# Design review: an antibody Fv against RsfS

The target was the ribosomal silencing factor RsfS from Pseudomonadota.

Target sequence: MNTDQITAAVVEAIEDIKGQDIVVLDVSAQSSLFERMVIASADSTRQTKAIAHNVQEKLKEAGIPDQGIEGLASGEWVLLDLGSVIVHVMQPAVRQYYNLEALWSAAADQRSRRQSEA

Starting Fv, with the heavy chain (HC) and light chain (LC) each numbered sequentially: VH: QVQLVQSGAEVKKPGASVKVSCKAFGYTFTNYIIHWVRQAPGQGLEWVGWIWPLVGITNYAQKFQGRVTMTRDTSISTAYMELSRLRSDDTAVYYCAREVIPKRYLDIWGQGTMVTVSS VL: DIQMTQSPSSVSASVGDRVTIACRASESVSKYLNWYQQRPGKAPQLLIYAADNLQSGVPSRFSGSGSGTDFTLTINSLQPEDFATYYCQQTFTSLWTFGGGTKLEIK

This is the structural model for those sequences.
């Protein structure tokens, strides 16, 4: 499976467990470690964990085993490393506080402006 | 054991730049945010900013915006802070510290790196 | 930015005394307030997080209280190893700020 196919499978697995506010970021210009970041929210720590486990199981069945999972104990922010795709399932308050998509977008816009000016 | 080990002391002239390293041991480097905090001699703690090593996203205190650059090399579990256009009031001990996310506290600190800026 | 003001800037006390250190925020930080201890020549160490939660391994003679703008750190029965500088820190906003510190000297 290529990165786009992995991303589509991840989004479907998040939707299966009613994950909310799904955002897909193309990070290939900013990182050599991975190509996509998928961010989603859940209403409870139990649902956050259930989403992360479903993503893990669905991608393993498709031949993409995870390289690691973090944050399962608390369930406030679960990170799943699928190689080219990194999945974040976050409580809404935690997602707002760290504001990763806004910081990422600002960094990407700044890099694009510098490239245009060259 | 979990620890952060920083590079050695630096002496710089005004107008120069300095780059301090912070190497992580005993944990998954990319899963924790690294903060930088400085302390001038006889003074208090001052937050400089943070980097999330997984993606390289940064957030800087307004005072340092435009002069500080935080980077990392995930292959050697090392974070860096570079401060440019140094002035004498940048003389300080620079600490790196790990945030336990999303708990918003710094549980592991490096030993500090003394940076002296003198003419 | 949220300004953190500590008082007093220094205090002298004897072993066995009760010491209280104050931290005031320029606007509400809810309970997102940490306390750090820094012994001379050492890196800071976390004592208390979220205003009143004791970090693992910290002696029970330390306690924190407060919410909103006014916070206190209390040391009951001061010990010689408590000679240090104490810093409060808000993490309510993503732009973290520290107090100016309180130096505790043992008589």
């Amino acid at each position: 499976m290529n990165t786009d196919q992995i991303t589509a499978a991840v989004v479907e697995a998040i939707e299966d467990i009613k994950g909310q506010d799904i955002v897909v970021l193309d990070v290939s210009a900013q990182s050599s470690l991975f190509e996509r970041m998928v961010i989603a929210s859940a209403d409870s720590t139990r649902q956050t964990k259930a989403i992360a486990h479903n993503v893990q199981e669905k991608l393993k069945e498709a031949g993409i085993p995870d390289q690691g999972i973090e944050g399962l104990a608390s369930g406030e922010w679960v990170l799943l490393d699928l190689g080219s795709v990194i999945v974040h399932v976050m409580q809404p308050a935690v997602r707002q506080y760290y504001n990763l998509e806004a910081l990422w977008s600002a960094a990407a816009d700044q890099r694009s402006r510098r490239q245009s000016e060259a | 054991q979990v620890q952060l080990v920083q590079s050695g002391a630096e002496v710089k002239k005004p107008g120069a730049s300095v780059k301090v390293s912070c190497k992580a041991f005993g944990y998954t480097f990319t899963n924790y945010i690294i903060h930088w905090v400085r302390q001038a001699p006889g003074q208090g703690l001052e937050w400089v900013g943070w980097i999330w090593p997984l993606v390289g996203i940064t957030n800087y205190a307004q005072k340092f915006q435009g002069r500080v650059t935080m980077t990392r090399d995930t292959s050697i579990s090392t974070a860096y802070m570079e401060l440019s256009r140094l002035r004498s009031d940048d003389t300080a001990v620079y600490y790196c510290a790990r945030e336990v996310i999303p708990k918003r506290y710094l549980d592991i600190w490096g030993q500090g790196t003394m940076v002296t800026v003198s003419s | 930015d949220i300004q953190m003001t500590q008082s007093p800037s220094s205090v002298s006390a004897s072993v066995g005394d009760r010491v209280t250190i104050a931290c005031r925020a320029s606007e509400s930080v809810s309970k997102y307030l940490n306390w750090y201890q820094q012994r001379p020549g050492k890196a800071p160490q976390l004592l208390i997080y979220a205003a009143d939660n004791l970090q693992s391994g910290v002696p029970s003679r330390f306690s924190g209280s407060g919410s909103g703008t006014d916070f206190t750190l209390t040391i009951n029965s001061l010990q010689p190893e408590d000679f240090a500088t104490y810093y409060c820190q808000q993490t309510f906003t993503s732009l973290w700020t520290f107090g100016g510190g309180t130096k505790l000297e043992i008589k």

All structures and binding outcomes described here came from computational prediction, and none was measured.

## Contacts around target Tyr97, Glu70 and Leu103

Round 1 made the edit HC Arg104Tyr in CDR-H3, and predicted affinity fell below that of the starting design. The arginine had rested against target Tyr97, on a helix. The tyrosine variant could not be placed on the target with confidence, so there were no reliable new contacts to explain the loss. The arginine stayed.

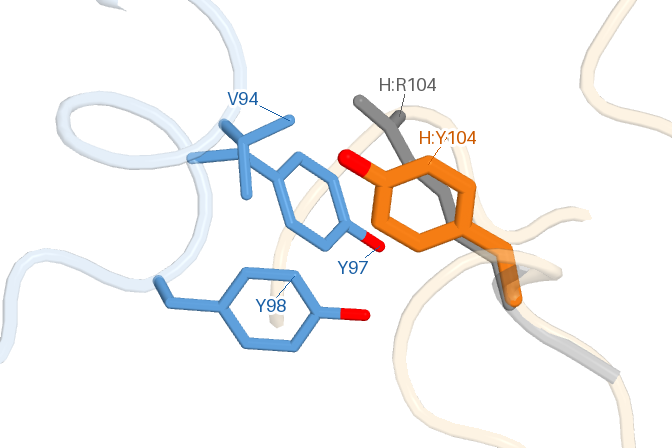
HC Arg104Tyr laid onto the earlier design's pose, with the old side chain in gray, the new one in orange, and target Val94, Tyr97 and Tyr98 in blue. The close-ups each come from a single predicted structure, whose polar contacts are dashed; the text counts only contacts that most of the models share.

In round 2, HC Asn31Pro left predicted affinity about where it was. This CDR-H1 position lay against target Glu70, on a strand, with either residue. Proline has no side-chain amide, which suggested that the asparagine's polar group had contributed little. The edit was not kept.

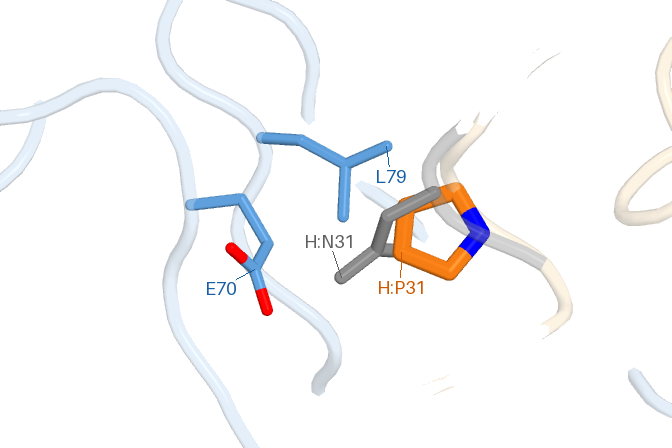
HC Asn31Pro beside target Glu70 and Leu79.

Round 3 tried HC Ile57Val in CDR-H2, which was expected neither to help nor to hurt. Valine is one carbon smaller than isoleucine, but it reached the same hydrophobic helix residues, target Leu103 and Trp104. Either branched side chain seemed sufficient for this patch, and the isoleucine was retained.

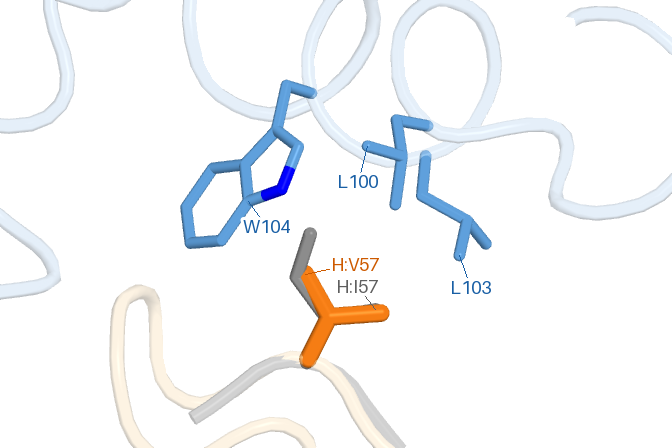
HC Ile57Val with target Leu100, Leu103 and Trp104.

With LC Phe92Trp in round 4, predicted affinity was essentially unchanged. Both the old and the new ring in CDR-L3 only grazed target Tyr97, so the extra aromatic surface probably had little to lie against. Elsewhere, HC Leu54 picked up a contact with target Leu79, to no evident benefit. The starting design remained the best design so far.

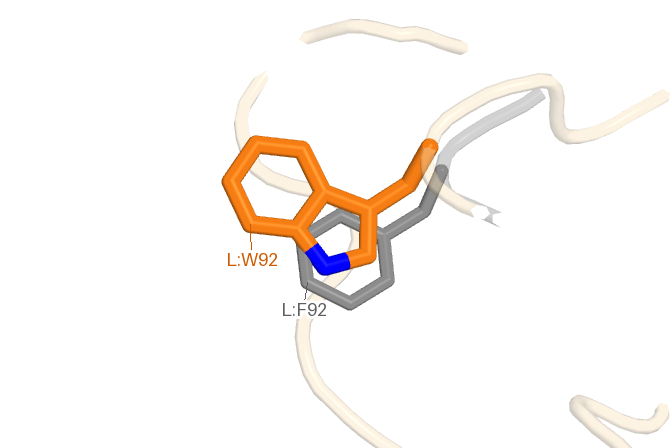
LC Phe92Trp, with no target residue close enough to be drawn.

## CDR-H1 and the target's strands

Round 5 introduced HC Asn31Tyr, and predicted affinity rose. Where asparagine had met only target Glu70, tyrosine spread across target Gly68, Glu70, Leu79 and Asp81 and formed a hydrogen bond to Asp81.

A flat ring can lie close to a strand at a glycine and cover a neighboring leucine, while its hydroxyl suits a carboxylate. That combination of reach and polarity, which neither asparagine nor proline offered, probably accounted for the gain. This variant became the best design so far, and later edits were made with HC Tyr31 in place.

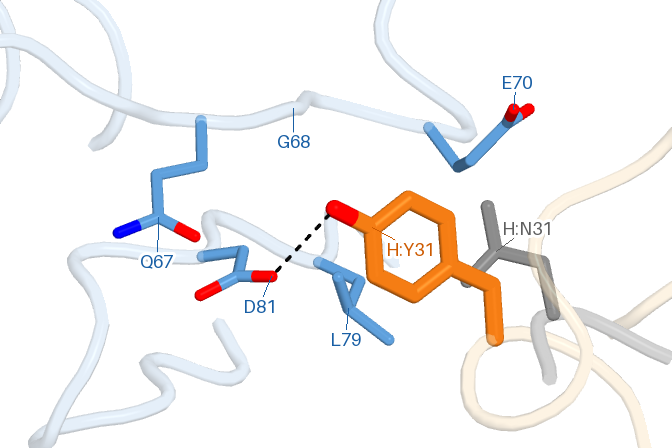
HC Asn31Tyr with target Gln67, Gly68, Glu70, Leu79 and Asp81.

## The CDR3 loops and the helix bearing target Tyr97 and Tyr98

The round 6 edit, HC Glu99Asp, was expected to hurt binding severely. The glutamate in CDR-H3 had both leaned on target Tyr98 and hydrogen-bonded to it, whereas the aspartate variant gave no dependable bound arrangement. Aspartate keeps the charge but is one methylene shorter. Its carboxylate may have fallen short of the tyrosine, although the uncertain structure could not confirm this. The glutamate was kept.

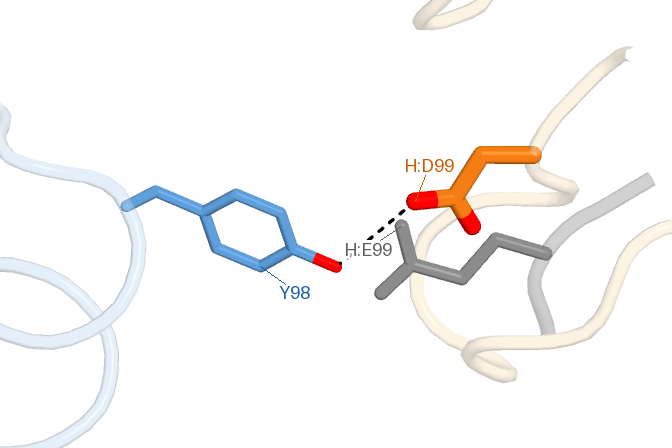
HC Glu99Asp next to target Tyr98.

Round 7 tested LC Trp96Glu in CDR-L3, and predicted affinity fell. Tryptophan had formed a hydrogen bond to target Tyr97, and glutamate formed one too, so the contacts alone did not explain the result. One possibility was that the large indole ring sheltered this part of the interface, while a carboxylate paid a price for leaving water. The edit was dropped.

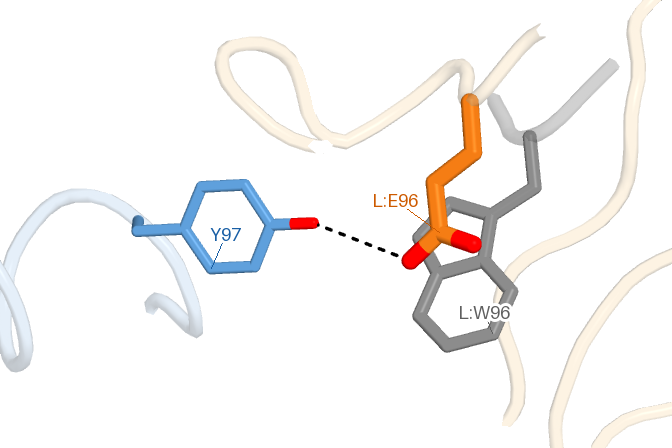
LC Trp96Glu next to target Tyr97.

LC Thr91Leu, in round 8, lowered predicted affinity. The threonine had been linked to target Tyr97 by a backbone hydrogen bond, but leucine held no consistent contact with the target, and the Fv shifted. HC Tyr31 left target Glu70 and Leu79 for Phe34 and Ile86, HC Tyr32 lost its hydrogen bond to target Glu70, and HC Trp50 gained a contact with target Tyr98.

A backbone bond needs no particular side-chain chemistry, but it does need the loop to sit in place. The longer leucine may have displaced CDR-L3, with effects that reached the heavy chain. The threonine stayed.

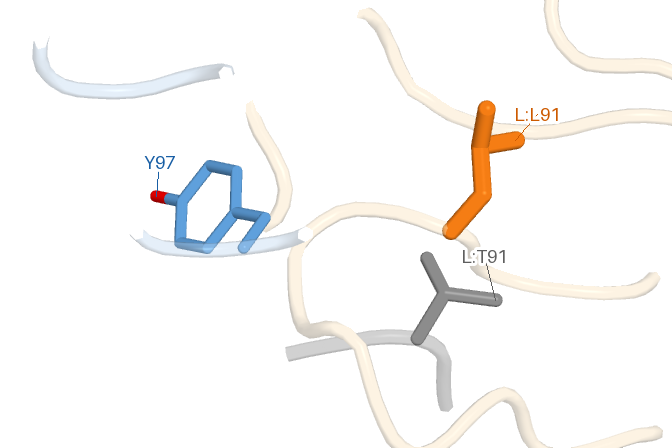
LC Thr91Leu with target Tyr97.

Round 9 placed HC Pro102Arg in CDR-H3, an edit expected to hurt binding. Proline had nestled against target Glu76, Trp77 and Val94. Arginine kept the Trp77 contact but gave up the others, reaching to target Gly71 and Glu70 and forming a salt bridge with the latter. In CDR-H2, HC Trp50 gained contact with target Tyr98, HC Trp52 and Val55 met target Leu103, and HC Ile57 lost target Trp104.

The new charge pair apparently did not repay the loss of proline's compact fit, or perhaps of its stiffening effect on the loop. The proline was retained.

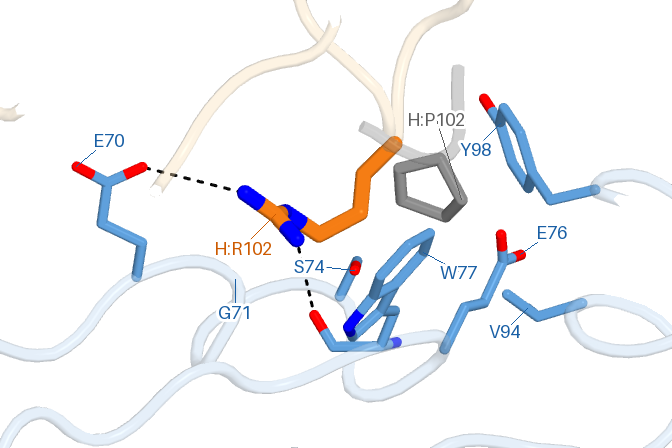
HC Pro102Arg among target Glu70, Gly71, Glu76, Trp77, Val94 and Tyr98.

## The surfaces around target Trp77 and Tyr97

In round 10, HC Trp52Ile made little difference to predicted affinity. The CDR-H2 tryptophan had lain against target Trp77, His88 and Leu100, while isoleucine only brushed Trp77 and Leu100. HC Pro102 traded target Val94 for Tyr98, LC Ser94 came against target Tyr97, and HC Tyr32 lost both its packing and its hydrogen bond with target Glu70.

Tolerance of so much smaller a residue suggested that tryptophan's bulk had added little, or that the new contacts elsewhere compensated. The edit was not carried forward.

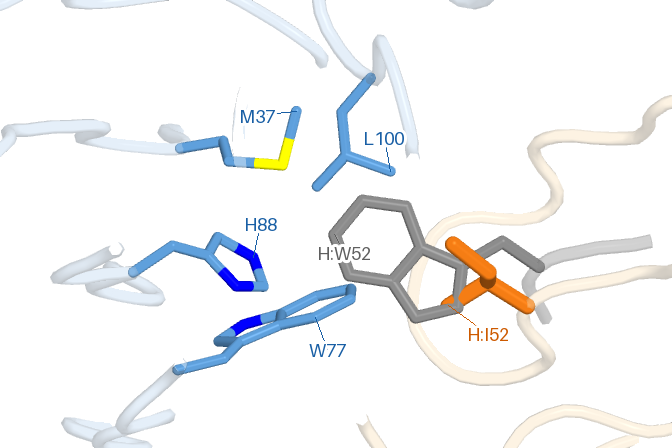
HC Trp52Ile with target Met37, Trp77, His88 and Leu100.

Round 11 tried LC Thr91Val, and predicted affinity held steady. Valine preserved the backbone hydrogen bond to target Tyr97. It has nearly the shape of threonine without the hydroxyl, so this result and the leucine result together suggested that a small, beta-branched shape mattered more here than polarity. The best design so far kept its threonine.

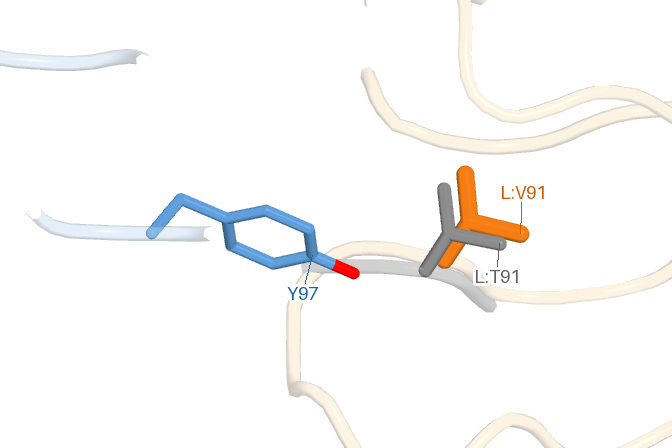
LC Thr91Val beside target Tyr97.

With HC Arg104Trp in round 12, predicted affinity fell sharply. Arginine had contacted target Tyr97, whereas tryptophan pressed against target Val94, Tyr97 and Tyr98 and hydrogen-bonded to Tyr98. The Fv also moved on the target.

The richer local contacts did not account for the decline. Since tyrosine had also done worse here, a rigid aromatic ring may have fitted less well than a flexible chain, or the positive charge may have mattered. The edit was discarded.

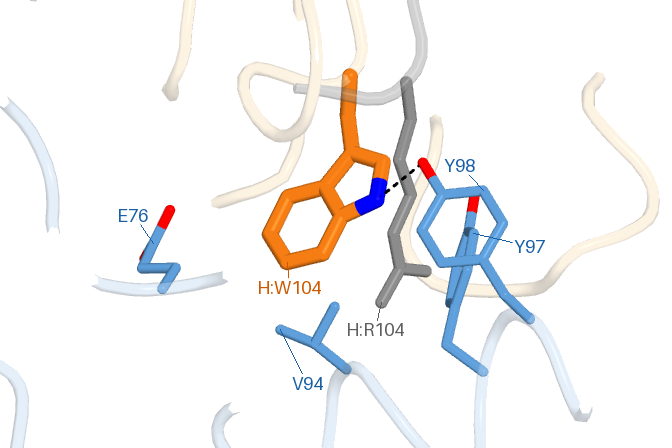
HC Arg104Trp with target Glu76, Val94, Tyr97 and Tyr98.

## The heavy chain at target Asp81 and His88

Round 13 made the edit HC Thr30Lys, which was expected to help binding. The CDR-H1 threonine had made no lasting contact with the target. Lysine formed a salt bridge with target Asp81, the residue already engaged by HC Tyr31, while HC Leu54 lost contact with target Phe34.

The long, positively charged side chain probably spanned a gap that threonine could not. Unlike the arginine of round 9, it added a charge pair without replacing a well-seated residue. It joined HC Tyr31 in the best design so far.

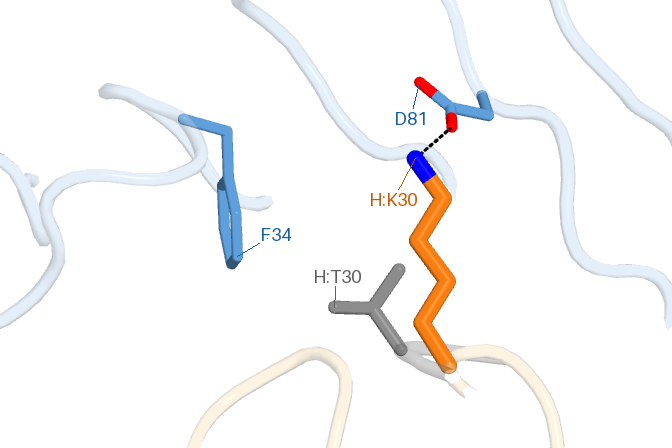
HC Thr30Lys with target Phe34 and Asp81.

In round 14, HC Trp52Tyr raised predicted affinity substantially. In the best design so far, tryptophan had touched target Trp77, Leu79, His88 and Leu100. Tyrosine kept all but Leu79 and added a hydrogen bond to His88. Elsewhere, HC Tyr31 gained a hydrogen bond to the backbone of target Gly68, and HC Lys103 lost its salt bridge with target Glu76.

Tryptophan and isoleucine had performed alike, so size alone was an unlikely explanation. More plausibly, tyrosine's ring suited the hydrophobic surroundings while its hydroxyl satisfied the histidine among them, and the added CDR-H1 bond may also have contributed. The edit was kept.

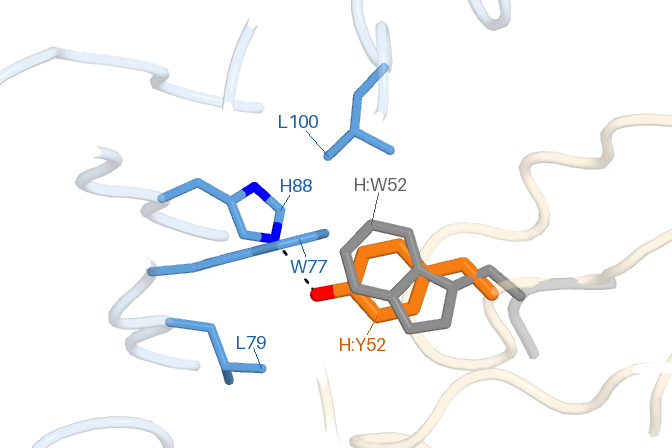
HC Trp52Tyr with target Trp77, Leu79, His88 and Leu100.

## The whole interface

The best design overall was HC Thr30Lys + HC Asn31Tyr + HC Trp52Tyr. Its predicted affinity was far above that of the starting design, and its interface was modelled with confidence.

Final sequence: VH: QVQLVQSGAEVKKPGASVKVSCKAFGYTFKYYIIHWVRQAPGQGLEWVGWIYPLVGITNYAQKFQGRVTMTRDTSISTAYMELSRLRSDDTAVYYCAREVIPKRYLDIWGQGTMVTVSS VL: DIQMTQSPSSVSASVGDRVTIACRASESVSKYLNWYQQRPGKAPQLLIYAADNLQSGVPSRFSGSGSGTDFTLTINSLQPEDFATYYCQQTFTSLWTFGGGTKLEIK

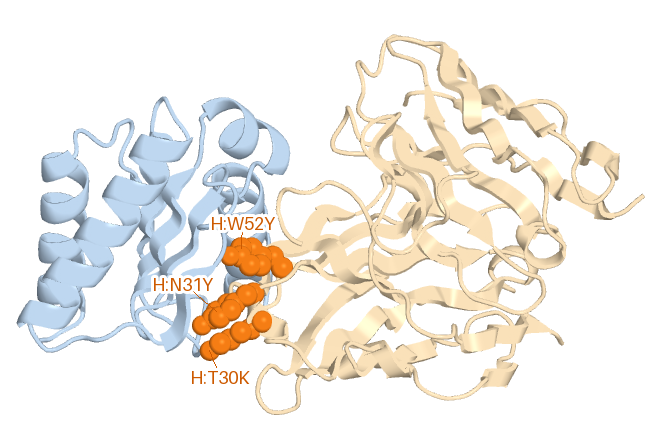
The final complex, with the target in pale blue, the Fv in pale orange and the side chains that differ from the start as orange spheres.

Along the target's strands, the predictions favored side chains that reached a polar partner: lysine at HC 30 and tyrosine at HC 31 for target Asp81, and tyrosine at HC 52 for target His88. Both rings also covered nearby nonpolar surface. Hydrophobic CDR-H2 residues met target Phe34, Ile86, Leu103 and Trp104, with isoleucine and valine serving about equally at HC 57.

Around target Tyr97 and Tyr98, the predictions favored glutamate at HC 99, proline at HC 102, arginine at HC 104, tryptophan at LC 96 and a small beta-branched residue at LC 91. They argued against a shorter acid at HC 99, arginine at HC 102, tyrosine or tryptophan at HC 104, leucine at LC 91 and glutamate at LC 96, even where the replacement kept a hydrogen bond or added contacts.